The target is a gammaproteobacterial protein predicted to be a lactoylglutathione lyase. Its site, approached here by a nanobody, spans a helix and the neighbouring strands and loops.

Target sequence: MNSLSYLNIFSKDIERLSKFYCDVFGFKEIEESRSNYFIGFDTGVSKLGFSSFDAYDLLDIPKPVNEVKETHHVITFEANNIQEVDELTEKSIANGATLLKSPFNTYYGWYQSVLQDIDGNVYRISTM

Starting nanobody: EVQLVESGGGVVQPGGSLRLSCAASGFTFSDSFEYWYRQAAGIERELIASIIDGGVINYVDSVKGRFTISRDNSENTMYLQMNSLRAEDTGLYYCAKFFLKKNPETGNYRALGRVWGQGTLVTVSS

All structures and binding outcomes described here are computed predictions, not measurements. Residues are numbered sequentially along each chain, not by an antibody scheme. Each design adds one mutation to the incumbent, the best design so far.

What does Y35Q do in CDR1, where the binder's Tyr35 lies against target Asp86 and hydrogen-bonds to Glu90?

The design ranks worse than the start, and no reliable pose emerges. Glutamine can donate a hydrogen bond, but probably lacks the ring's reach and packing surface.

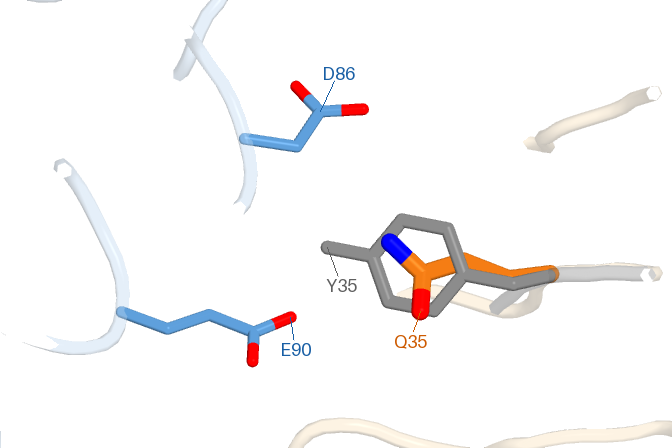
Y35Q is overlaid on the earlier pose near Asp86 and Glu90, with the old side chain gray, the new one orange and target residues blue. Only one of the repeated predictions is pictured each time, with dashes for its possible hydrogen bonds; the description keeps to bonds found in a majority of the models.

How does N108D fare in CDR3, where the binder's Asn108 touches target Thr98?

Predicted binding is reduced, and the nanobody cannot be placed with confidence. Aspartate is close to asparagine in shape, so its negative charge is the likely problem.

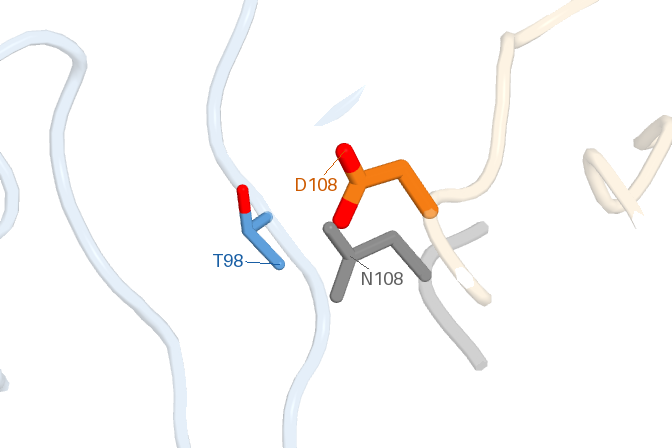
N108D is shown beside target Thr98.

What about Y35L, which replaces the binder tyrosine resting on target Asp86 and Glu90?

It ranks worse, with an uncertain pose. Leucine is shorter and has no hydroxyl, which suggests that hydrophobicity alone is insufficient here.

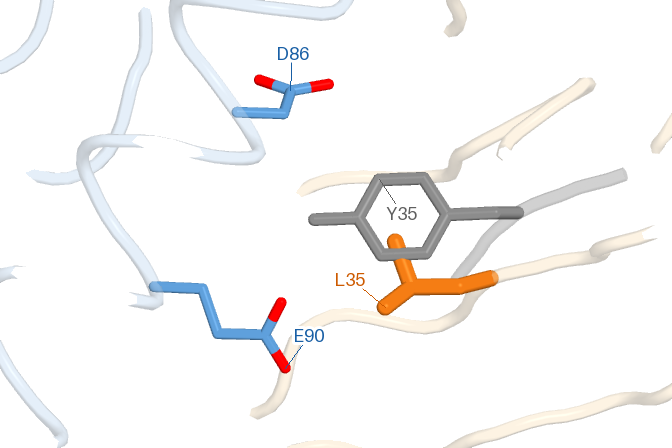
Y35L appears with target Asp86 and Glu90.

What follows from I52M in CDR2, where the binder's Ile52 meets target Pro103?

Predicted binding is improved, and this design becomes the incumbent. Met52 keeps the proline contact and also reaches target Asp86. Binder Ser50 gains a hydrogen bond to that aspartate as Tyr35 loses touch with it. Binder Phe33 moves from target Ser102 and Pro103 to Glu90, and binder Val56 meets target Tyr111. A flexible, unbranched side chain may let the surfaces settle together better.

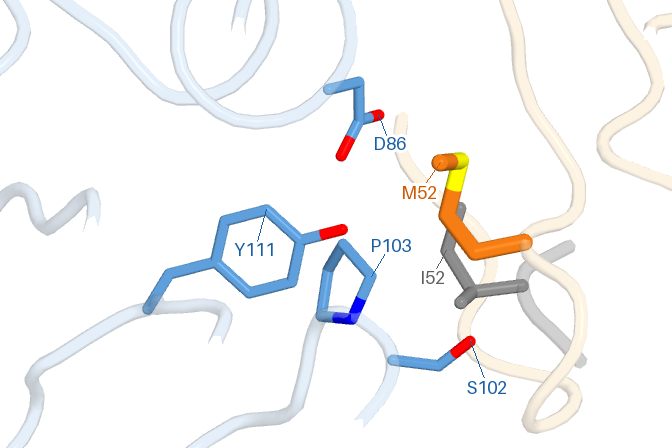
I52M is drawn among target Asp86, Ser102, Pro103 and Tyr111.

How does Y35E compare, given that binder Tyr35 still packs against and hydrogen-bonds to target Glu90?

It ranks far worse and yields no dependable pose. A carboxylate here is probably repelled by the target's Glu90 and Asp86.

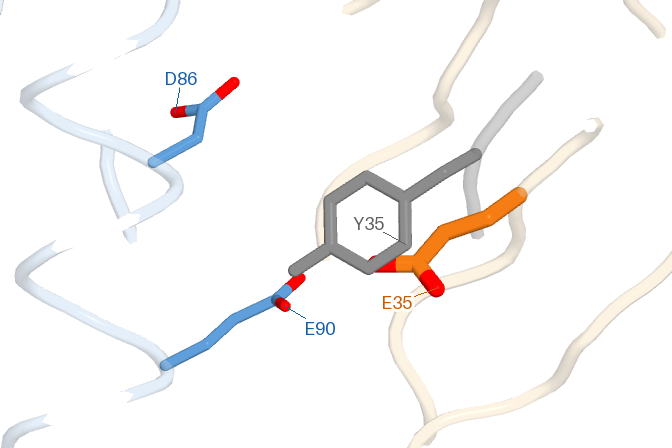
Y35E is shown with target Asp86 and Glu90.

What happens with G54H, where the binder's Gly54 in CDR2 only grazes target Ser102?

The design ranks better and takes over as incumbent. His54 lies against Ser102 and hydrogen-bonds to the backbone of target Pro103, which binder Phe33 touches again. These gains apparently outweigh two lost contacts, binder Val56 with target Tyr111 and binder Leu100 with target Ile93.

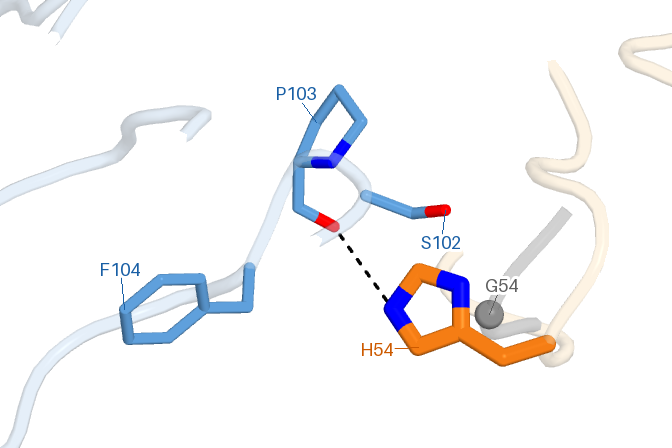
G54H appears beside target Ser102, Pro103 and Phe104.

What does M52F do to the design, with binder Met52 lying against target Asp86 and Pro103?

Predicted binding is sharply reduced, and the placement becomes uncertain. A rigid ring may not fit where methionine can bend.

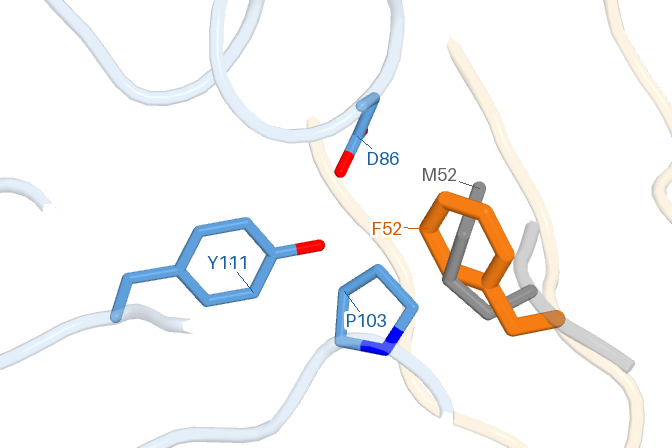
M52F is drawn with target Asp86, Pro103 and Tyr111.

Where does D53L rank, replacing the binder aspartate that hydrogen-bonds to target Ser102?

It ranks better and joins I52M/G54H in the incumbent. Leu53 packs against Ser102 while bonding to it through the backbone. Binder Val56 and Leu100 regain target Tyr111 and Ile93, respectively, though binder Phe33 leaves target Pro103. The likely benefit is shedding a charge near an acidic surface while retaining a hydrogen bond.

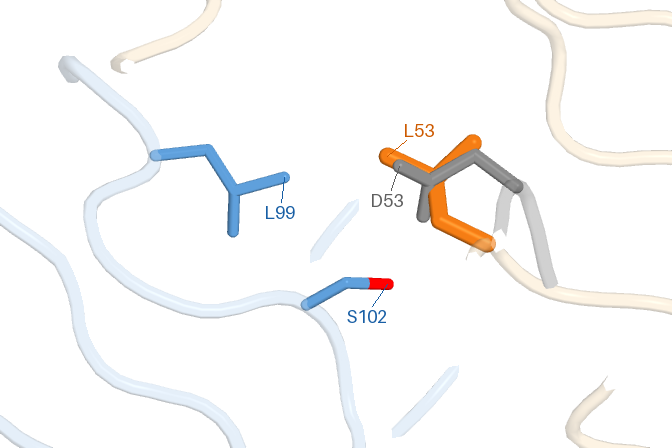
D53L is shown near target Leu99 and Ser102.

What comes of N58Y in CDR2, where binder Asn58 touches target Ile82 and hydrogen-bonds to Tyr111?

The design ranks far worse. Tyr58 contacts target Ile82 and Gln83 but misses Tyr111, which binder Val56 also loses. Binder Tyr59 gives up its backbone bond to target Gln83, and binder Leu47 leaves target Glu87. The larger ring seems to disturb this whole patch.

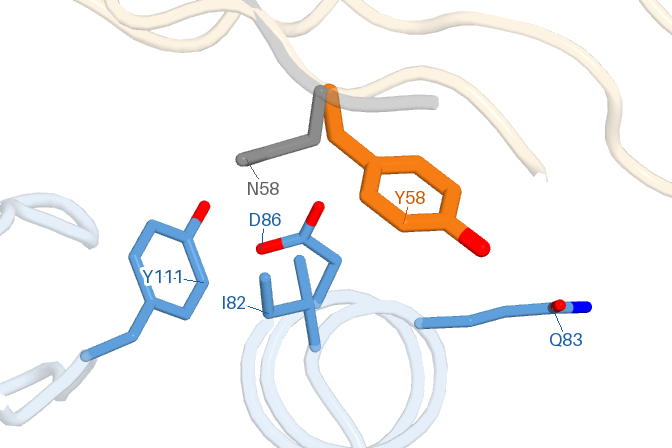
N58Y appears among target Ile82, Gln83, Asp86 and Tyr111.

And N108Y, now that binder Asn108 rests against target Thr98 and Leu100?

Predicted binding is essentially unchanged, so the incumbent stays. Tyrosine touches the same two residues, suggesting there is room for a ring but little to gain from it.

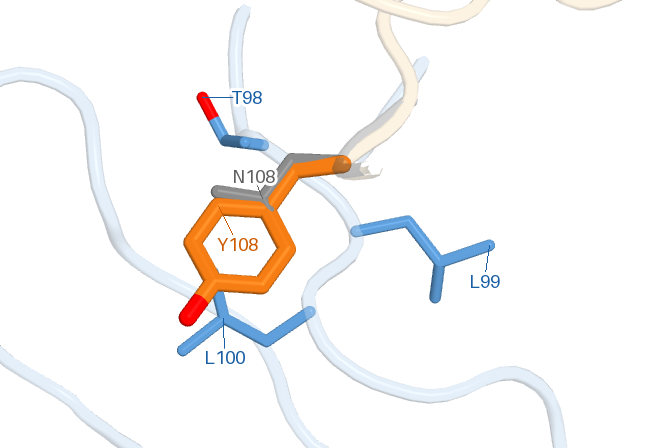
N108Y is drawn beside target Thr98, Leu99 and Leu100.

How does N108I fare at that same contact with target Thr98 and Leu100?

This one ranks worse. Ile108 keeps only Thr98, and binder Arg110 stops packing against that threonine. Branching close to the backbone may distort the loop.

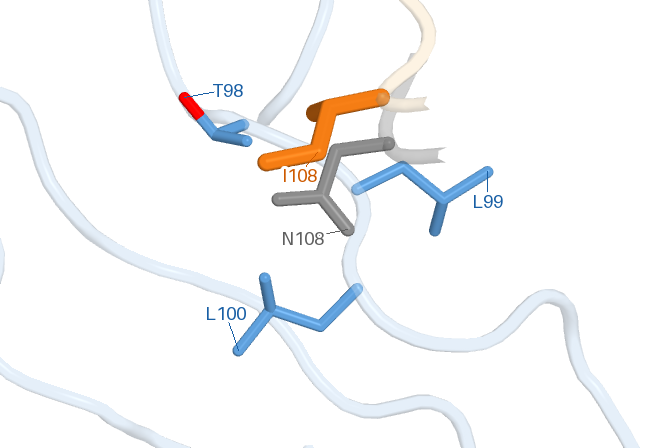
N108I is shown with target Thr98, Leu99 and Leu100.

What is the effect of R110T in CDR3, where binder Arg110 packs against and hydrogen-bonds to target Thr98?

The design ranks about level and is not carried forward. Threonine keeps the packing without the hydrogen bond, so that bond probably contributes little.

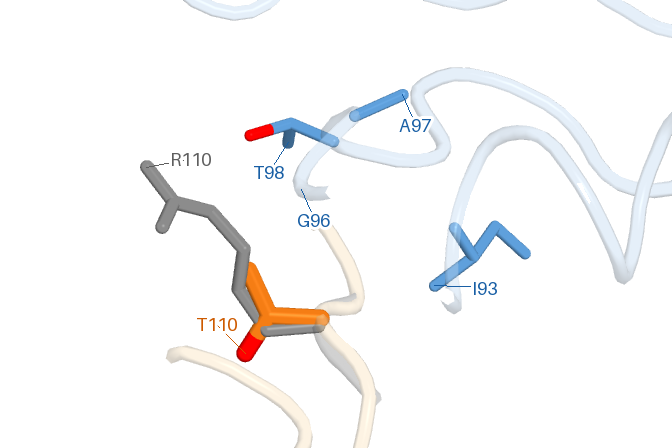
R110T appears near target Ile93, Gly96, Ala97 and Thr98.

What about M52H, at the binder methionine that spans target Asp86 and Pro103?

Predicted binding is greatly reduced, although His52 hydrogen-bonds to Asp86 and still touches Pro103. Binder Ser50 loses its own bond to Asp86, binder Val56 leaves target Tyr111, and other contacts shift. The new bond may come at the cost of a better arrangement around it.

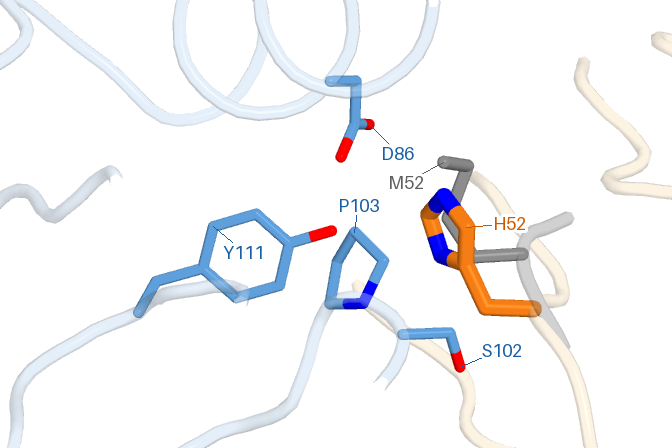
M52H is drawn among target Asp86, Ser102, Pro103 and Tyr111.

What happens when N58G removes the binder side chain that meets target Ile82 and Tyr111?

The ranking hardly moves, and the incumbent remains. Gly58 only brushes Ile82, and binder Val56 also loses Tyr111. These contacts appear dispensable, which points to bulk as the trouble with N58Y.

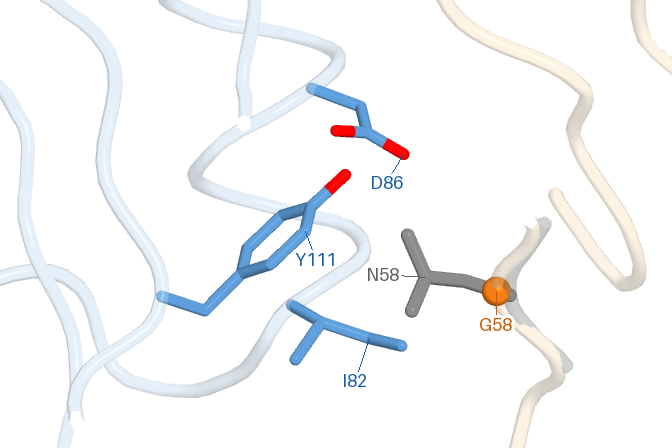
N58G is shown near target Ile82, Asp86 and Tyr111.

How does R114K compare, at the CDR3 arginine that forms a salt bridge with target Glu90?

Predicted binding is about the same, and arginine is retained. Lysine preserves the bridge and packs against Glu90, so either positive side chain seems to serve.

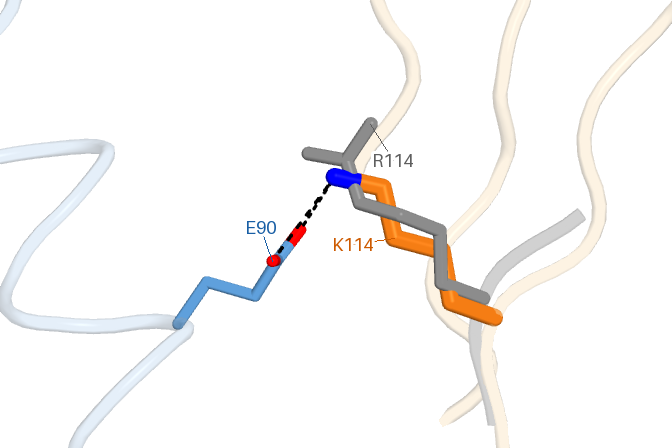
R114K appears with target Glu90.

What does L53W do, where binder Leu53 meets target Ser102 through packing and a backbone hydrogen bond?

It ranks far worse, leaving no trustworthy pose. Tryptophan is probably too large for the space leucine occupies.

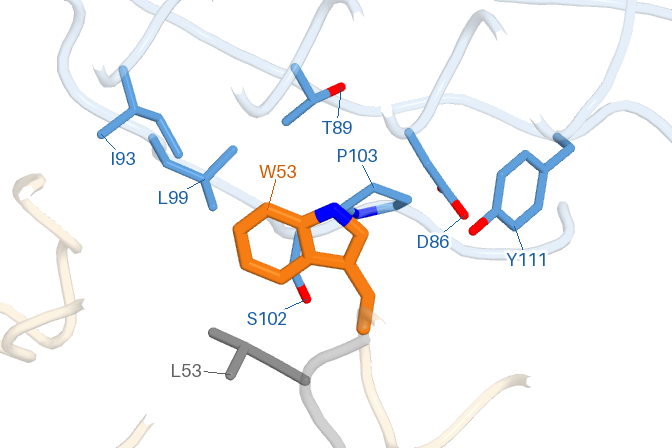
L53W is drawn with nearby target residues, including Leu99, Ser102 and Pro103.

The best design overall is I52M/G54H/D53L. It ranks far better than the start, and its interface is predicted with moderate confidence.

Final sequence: EVQLVESGGGVVQPGGSLRLSCAASGFTFSDSFEYWYRQAAGIERELIASIMLHGVINYVDSVKGRFTISRDNSENTMYLQMNSLRAEDTGLYYCAKFFLKKNPETGNYRALGRVWGQGTLVTVSS

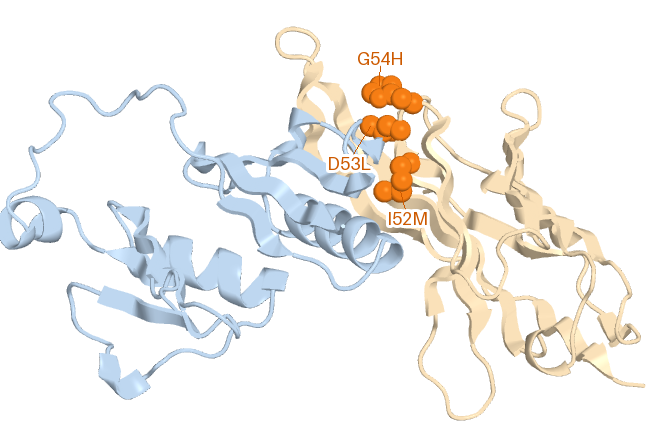
The final complex shows the target in pale blue and the binder in pale orange, with the I52M/G54H/D53L side chains as orange spheres.

What, then, does this target want from a binder?

Along the target's helix, the predictions favor binder Tyr35 hydrogen-bonding to Glu90, with arginine or lysine at binder position 114 pairing with the same glutamate. Binder Phe33, Phe98, Leu100 and Ala111 cover target Ile93, and binder Tyr109 pairs its backbone with target Leu99, though no mutation tests these contacts.

In CDR2, they favor flexible methionine at 52 against target Asp86 and Pro103, medium-sized nonpolar leucine at 53 against target Ser102, and histidine over glycine at 54, although His54 is not among the final design's main contacts. Other binder positions are more forgiving: 58 accepts glycine, 108 tyrosine and 110 threonine.

The predictions disfavor replacing binder Tyr35, especially with an acid, and placing aspartate or isoleucine at 108. They weigh heavily against rings where space seems limited: phenylalanine or histidine at 52, tryptophan at 53 and tyrosine at 58.